Researcher: The target is a YchJ-like middle NTF2-like domain-containing protein from Fusobacterium, possibly just one domain of it: MSNPKTALELMKARYEAYTKGNIEFIKNTHDPKTAKGIDWKEAEEWSKNSKWLGLEIVETIAGTQFDKEGIVEFKARYVDLISGEEVVHHERSYFVKKGRHWYYKGWLPIK

The starting binder is a nanobody, numbered sequentially rather than by an antibody scheme: DVQLVESGGGLVQPGGSLRLSCAASGRTSRIYATGWFRQAPGKAREFVVAINRYDNTDDAVSLEGRFTISRDNAKNTVYLQINSLRPEDTAVYYCASAQRPLIPSRNRAHYYDYWGQGTLVTVSS

Predicted starting complex, target first:
């Protein structure tokens, strides 16, 4: 995927990267100010040991090509290949644009 | 360190409801996420549901939305509401806390640093 131009495009690209085990993309699109303490080896193991079933976008707020901030609330479904359990991950994610590139910054409270 | 105490287990009828509590004490400001797991006799421990400090959640789909997690920060307590109870829900229920930043998934026991002793839920036939 070329350079995402919106927060939603970046969110979808990051989901795709997780489905393929491409943790370098995840690292490179994470705002370094909020990336401290993340165990990227565990992130890779989670990505590779999951069968990804799909992404549901619940809500988007701002995050257009003309914005500098965006919010994407989503649900991701997967099967944990170690346990066989199907799981729904529900997250409200904050994105920021720096220069010409969007970055994932972290969680926001779910209303 | 963190201590966790589950309570609220007991004997209930099929179709009934129960609310379990997980009271945390100690260094509770370092709790990043809380999860519920259960273990039926003769079975492996299985994931139920988890919540982080931003109320973002992970849920086991097989439980069909019957299990709802919530937090009360003033009481340092996390709750598990169990509705439409079935005999197959009979298990010891454990809460667990994670003290470190994790990737969004919180479904694996390996991510959790501290565990309670468990509370037994029995659903009569």
């Amino acid at each position: 995927m070329s350079n995402p131009k919106t927060a939603l495009e970046l969110m979808k690209a990051r989901y795709e990267a997780y489905t393929k085990g491409n943790i370098e993309f995840i690292k490179n699109t994470h705002d370094p100010k909020t990336a401290k303490g993340i165990d990227w080896k565990e992130a890779e193991e989670w990505s590779k040991n999951s069968k990804w079933l799909g992404l549901e976008i619940v809500e988007t707020i701002a995050g257009t090509q003309f914005d500098k901030e965006g919010i994407v609330e989503f649900k991701a479904r997967y099967v944990d290949l170690i346990s066989g359990e199907e799981v729904v991950h529900h997250e409200r994610s904050y994105f920021v644009k720096k220069g010409r590139h969007w970055y994932y910054k972290g969680w926001l409270p779910i209303k | 360190d963190v201590q966790l105490v589950e309570s609220g287990g007991g004997l209930v009828q099929p179709g009934g409801s129960l609310r379990l509590s997980c009271a945390a004490s100690g260094r509770t400001s370092r709790i990043y996420a809380t999860g519920w797991f259960r273990q039926a006799p003769g079975k492996a421990r299985e994931f139920v549901v988890a919540i982080n400090r931003y109320d973002n959640t992970d849920d086991a789909v097989s439980l069909e939305g019957r299990f709802t997690i919530s937090r009360d920060n003033a009481k340092n307590t996390v709750y598990l509401q169990i509705n439409s109870l079935r005999p197959e829900d009979t298990a010891v229920y454990y809460c667990a806390s994670a003290q470190r930043p994790l990737i969004p998934s919180r479904n694996r026991a390996h991510y959790y640093d501290y565990w309670g002793q468990g509370t037994l839920v029995t659903v009569s036939s």

How does it sit?

Modeller: All structures and binding effects here are computed predictions, not experimental findings. The binder's CDR2 runs along a target strand, with T57, D59 and neighbouring framework V61 pairing backbones with target H90, V88 and E86. Binder Y54 and N56 lie against the segment around target W107. In CDR3, R100 and R108 form salt bridges with target E42 and D80, while P104 and S105 rest on target W46. This design is our reference until another improves on it.

Researcher: Is the first step, T57L/I103F/R108M, predicted to help or harm the complex?

Modeller: To harm it. Position 57 loses its backbone bond to target H90, and uncharged methionine cannot keep the bridge to target D80. F103 makes only glancing contact. No single mutation can be blamed.

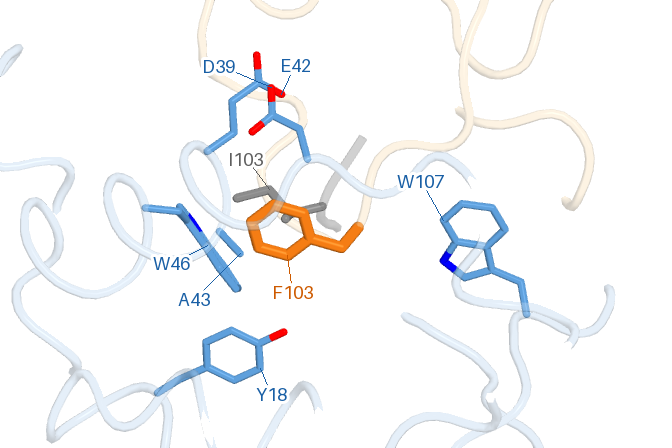
I103F near target D39, E42 and W107, with the old side chain gray, the new one orange and target residues blue. The close-ups each come from a single predicted structure, whose polar contacts are dashed; some don't hold up in repeat predictions, and the text doesn't count them.

Researcher: True or false: with D59Y/R100N/N107D, predicted binding falls below the reference.

Modeller: True, far below, with no reliable pose. R100N removes the charge that pairs with target E42, and N107D puts an acid where asparagine bonded to target Y78 and D80. Repulsion is plausible, though D59Y may contribute too.

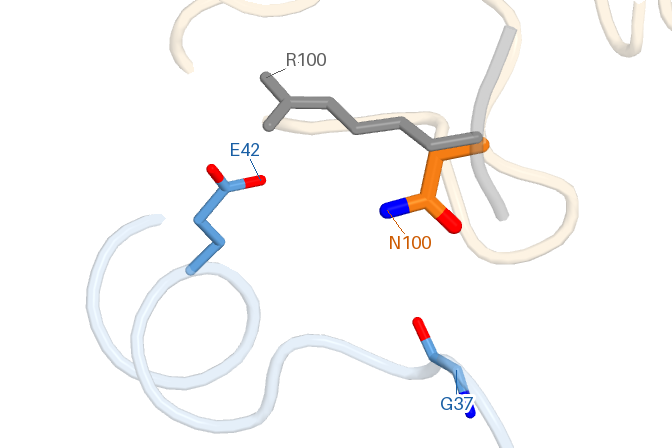
R100N laid onto the reference pose, near target G37 and E42.

Researcher: Could you tell me whether I103F alone makes a weaker binder?

Modeller: Yes, weaker in the prediction. Isoleucine grazes target D39 and E42; phenylalanine grazes target I38 and W107 in a different pose. The rigid ring may fit poorly here.

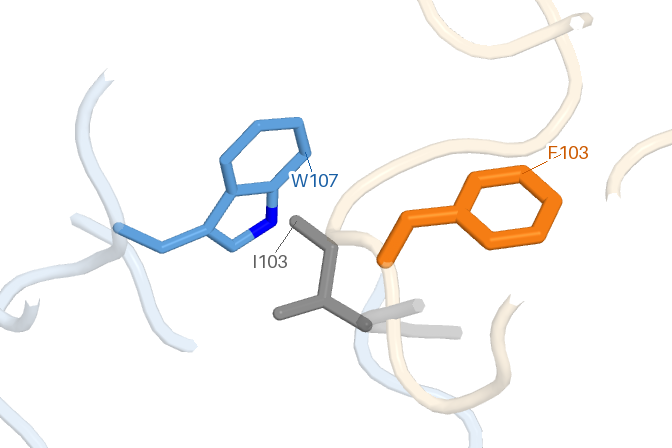
I103F near target W107, with the old binder laid onto the new pose.

Researcher: Is I103N harmful or helpful?

Modeller: Helpful, the model predicts, so it becomes the reference. Asparagine only brushes target G37, I38, D39 and E42, but binder S105 gains a hydrogen bond to target E42, and binder N52 and N107 settle against target W107 and Y78. The benefit may be indirect.

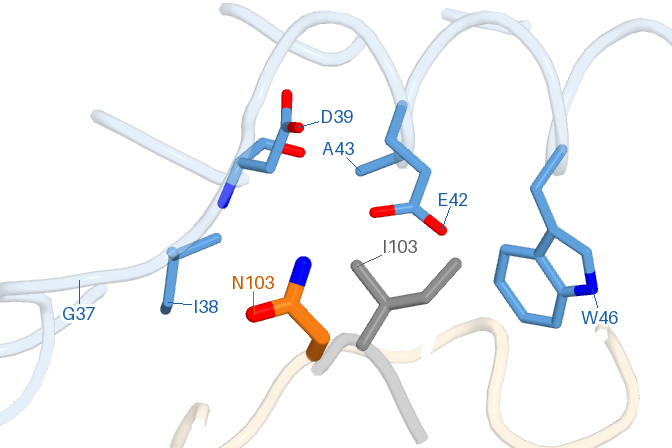
I103N among target G37, I38, D39 and E42.

Researcher: True or false: D59L/R108L/Y111M lowers predicted binding.

Modeller: True, sharply, and the pose becomes uncertain. R108 lay against target W46 and bridged to target D80, and leucine cannot supply that charge. The other mutations alter a strand-pairing residue and one that skims target E42, so the cause is unresolved.

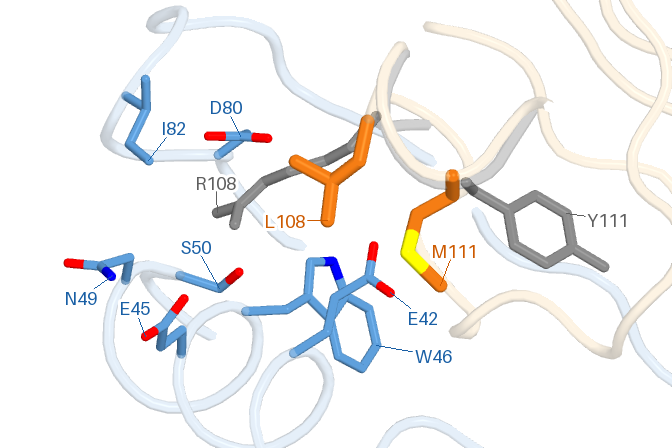
R108L and Y111M laid onto the reference pose, near target E42, W46 and D80.

Researcher: Does N56S weaken the binder?

Modeller: Yes, it is predicted to be much weaker, without a dependable pose. The asparagine hydrogen-bonds to the backbone of target R92 and L108. Serine is probably too short to span both.

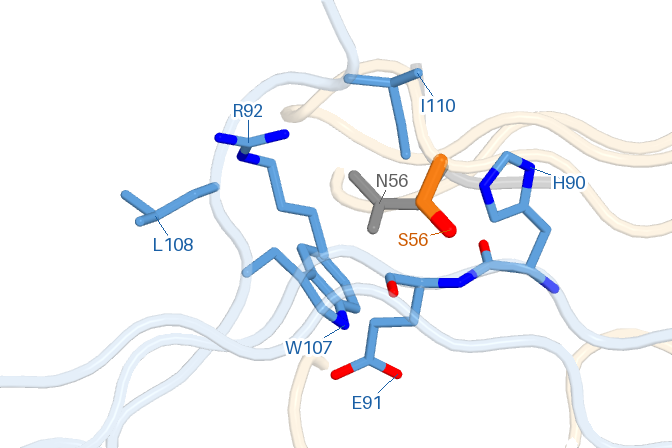
N56S laid onto the reference pose, near target R92 and L108.

Researcher: Does T57A help or harm?

Modeller: It does great harm in the model. The backbone bond to target H90 disappears and the pose changes. Alanine has the same backbone atoms, so threonine's branched side chain may help hold the strand shape.

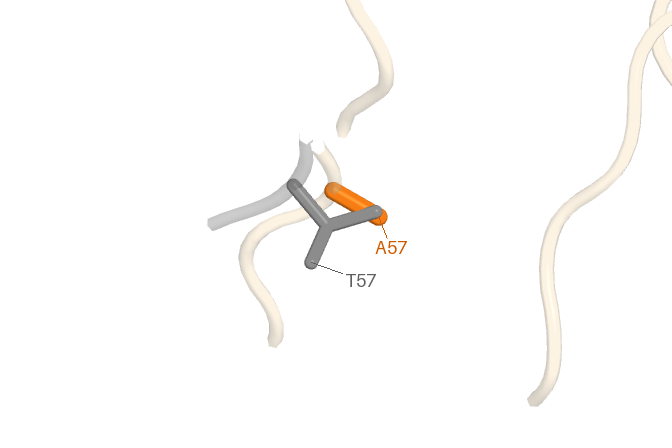
T57A with the old binder laid onto the new pose, and no target residue close enough to draw.

Researcher: True or false: N56I is expected to bind less well than the reference.

Modeller: True, far less well, and no convincing pose emerges. Isoleucine is similar in size to asparagine but cannot hydrogen-bond to the backbone of target R92 and L108. Together with serine, this suggests both reach and polarity matter.

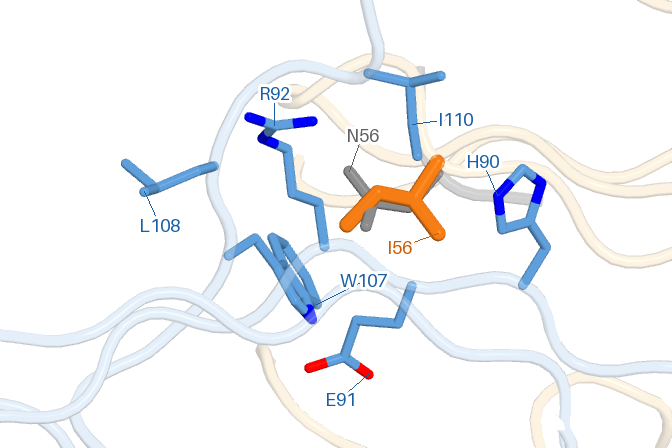
N56I laid onto the reference pose, near target R92, L108 and I110.

Researcher: Would T57A/R108A/H110F make a weaker binder?

Modeller: Yes, the prediction is weaker. In an altered pose, F110 meets target P109, but the backbone bond to target H90 and the bridge to target D80 are gone. The contacts don't explain why this fares less badly than T57A alone.

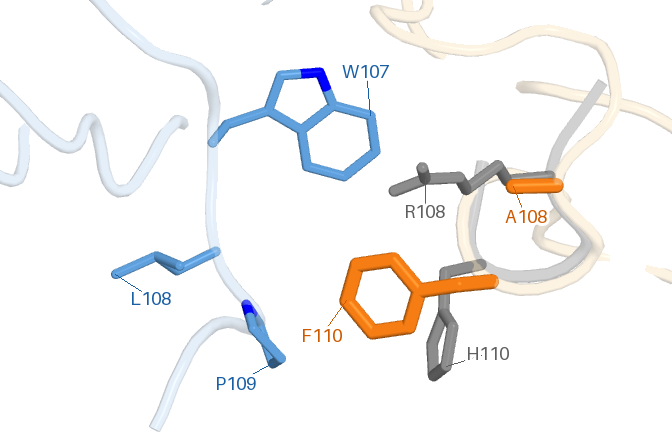
R108A and H110F with the old binder laid onto the new pose, near target W107, L108 and P109.

Researcher: Is Y32F/D58S/N103L harmful or helpful?

Modeller: Helpful in the prediction, and all three carry into the new reference. Leucine packs against target I38, which asparagine only brushed. S58 keeps the hydrogen bond to target H89, while F32 loses steady contact with target W107. Binder N107 and Y111 gain hydrogen bonds to target E85 and the backbone of target E42, and binder E46 no longer crowds the like charge of target E85. The credit can't be divided.

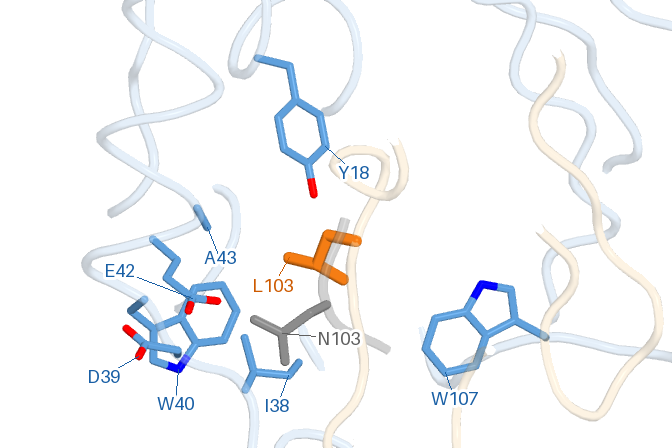
N103L near target I38, W40 and W107.

Researcher: True or false: Y54N reduces predicted binding.

Modeller: True. Asparagine still touches target W107, L108 and P109 and keeps the backbone bond to target I110. Tyrosine's broad ring presumably covers that nonpolar patch better.

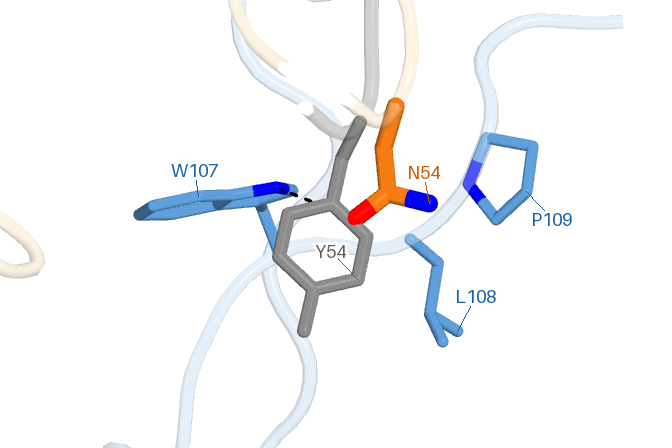
Y54N beside target W107, L108 and P109.

Researcher: I wonder whether Y54L/N56S/Y111K weakens binding.

Modeller: It does, by prediction. L54 keeps tyrosine's partners, but S56 trades the bonds to target R92 and L108 for one to the backbone of target H90. Binder K111 swaps a bond to target E42's backbone for a salt bridge with target E45, and binder P101 and P104 lose some packing. The new bridge apparently cannot offset the losses.

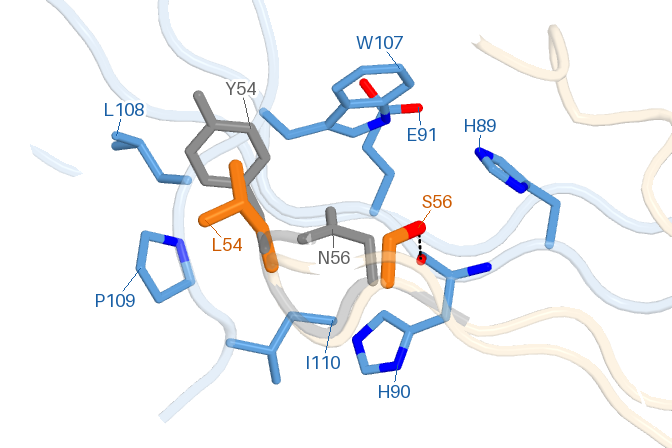
N56S and Y54L near target H90, W107, L108 and P109.

Researcher: Does D55P help or harm the complex?

Modeller: The model predicts severe harm and finds no trustworthy pose. The aspartate hardly touches target I110, but it sits between binder Y54 and N56. Proline restricts the backbone and may misplace both.

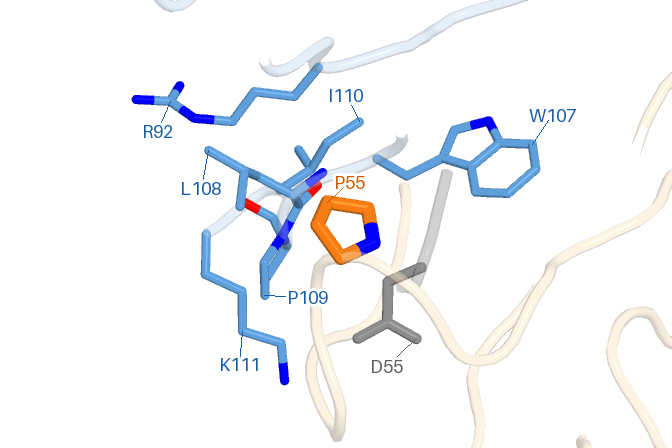
D55P laid onto the reference pose, near target R92, P109 and I110.

Researcher: True or false: with Y54I, the binder is predicted to hold the target less well.

Modeller: True, much less well, with the pose in doubt. Being hydrophobic seems insufficient against target W107, L108 and P109. Isoleucine lacks the flat ring, and its branching next to the backbone may strain the loop.

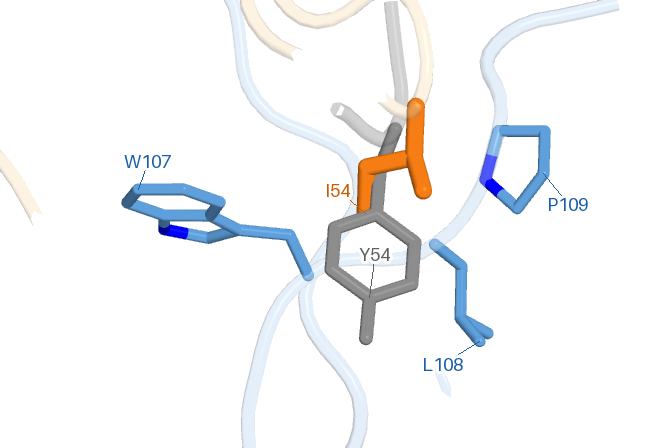
Y54I near target W107, L108 and P109.

Researcher: Does Y54E give a weaker binder?

Modeller: Yes, weaker as modelled. Glutamate keeps tyrosine's contacts but brings charge to a nonpolar patch. Binder P101 and P104 lose packing, and binder E46 again approaches target E85. Every replacement at 54 is consistent with the ring mattering.

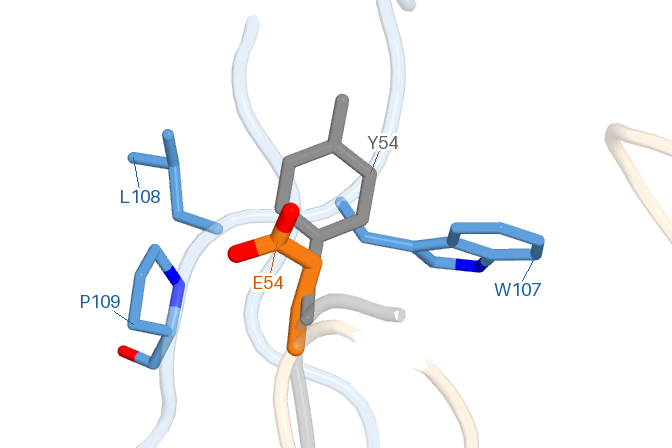
Y54E against target W107, L108 and P109.

Researcher: Is S58G helpful or harmful?

Modeller: Very harmful, the prediction says. Glycine loses the hydrogen bond to target H89 that both aspartate and serine make, and may loosen the strand. The pose shifts, and binder P101 comes off target G37 and I38.

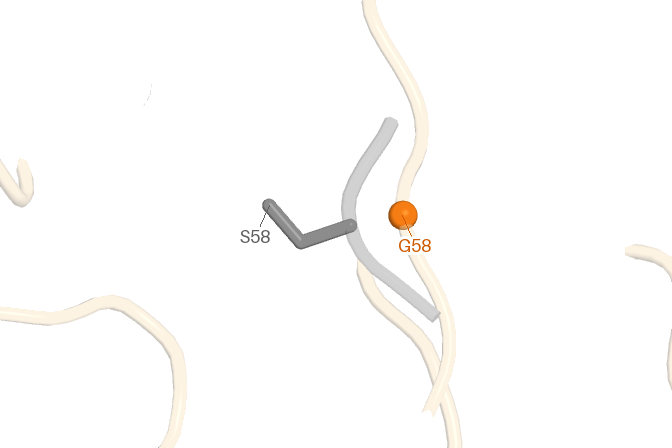
S58G with the old binder laid onto the new pose, and no target residue near enough to show.

Researcher: True or false: R106Y leaves predicted binding below the reference.

Modeller: False; it is predicted to bind better and becomes the reference. Arginine only skims target Y78, H89 and W107, whereas tyrosine packs against target H89. Binder T57 also gains a backbone hydrogen bond to that histidine, so the ring may steady it.

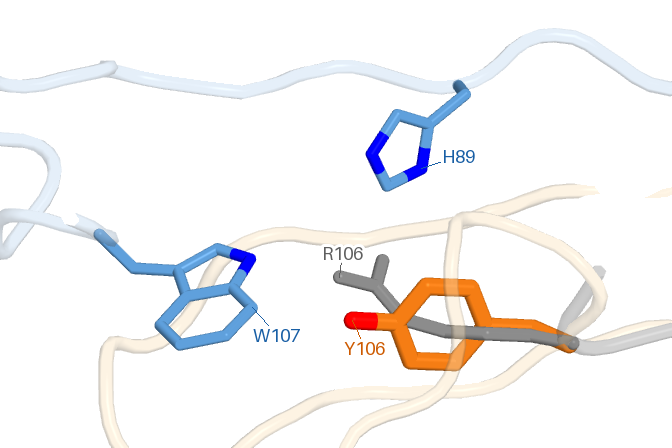
R106Y beside target H89 and W107.

Researcher: Can you tell me if P104Q weakens the binder?

Modeller: Yes, it is expected to. Proline nestles among target Y18, W46 and H89, its backbone bonded to target Y78. Glutamine keeps only W46 of these and adds target E42. A compact nonpolar ring probably suits this aromatic pocket better.

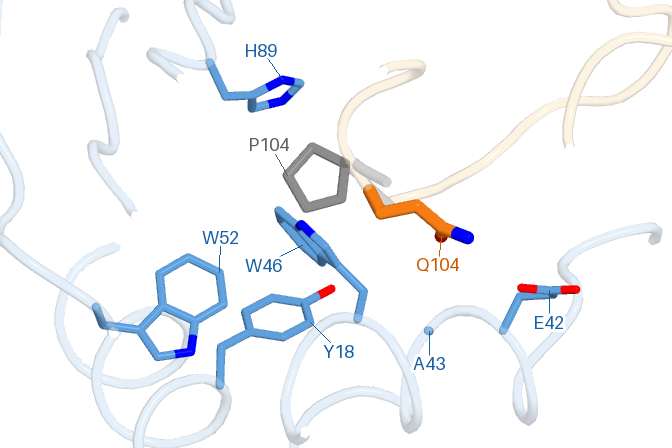
P104Q near target Y18, E42, W46 and H89.

Researcher: Is P104K harmful or helpful?

Modeller: Strongly harmful in the model, leaving no credible pose. Like glutamine, lysine gives up proline's rigidity, and it would also push a long, charged chain into that pocket.

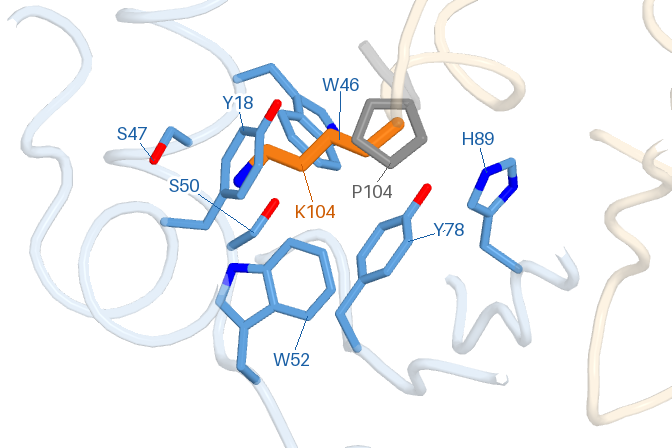
P104K laid onto the reference pose, among target Y18, W46, Y78 and H89.

Researcher: Which design comes out best overall?

Modeller: The one with Y32F/D58S/I103L/R106Y relative to the start. It is predicted to bind far better, with a confident interface. In it, L103 packs against target I38 and W40, and F32 is back in contact with target W107.

Its sequence is: DVQLVESGGGLVQPGGSLRLSCAASGRTSRIFATGWFRQAPGKAREFVVAINRYDNTSDAVSLEGRFTISRDNAKNTVYLQINSLRPEDTAVYYCASAQRPLLPSYNRAHYYDYWGQGTLVTVSS

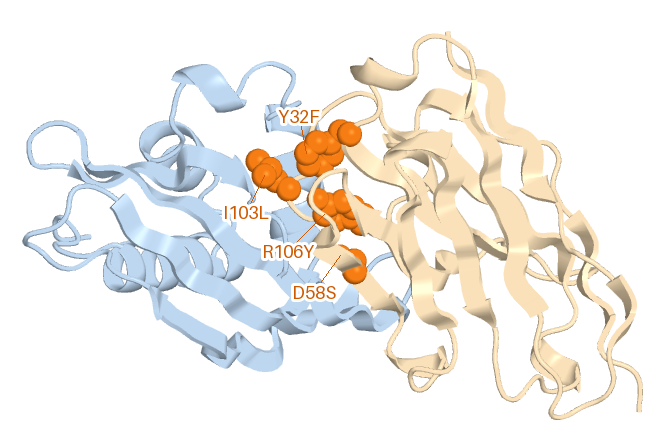
The final complex, with the target pale blue, the binder pale orange and side chains that differ from the start as orange spheres.

Researcher: What does this target want from a binder?

Modeller: The predictions favor an intact CDR2 pairing with the target's E86 to H90 strand. That means tyrosine at 54 over target W107 to P109, asparagine at 56 to reach the target backbone, threonine at 57, and a small hydrogen-bonding side chain at 58 for target H89.

In CDR3, they favor proline at 104 in the aromatic pocket and tyrosine at 106 against target H89. Leucine at 103 and the bonds from binder R100, N107 and R108 to target acids also look useful, though these are tested only in combinations.

They disfavor proline at 55, glycine at 58, phenylalanine at 103, long polar chains at 104, and giving up the ring at 54.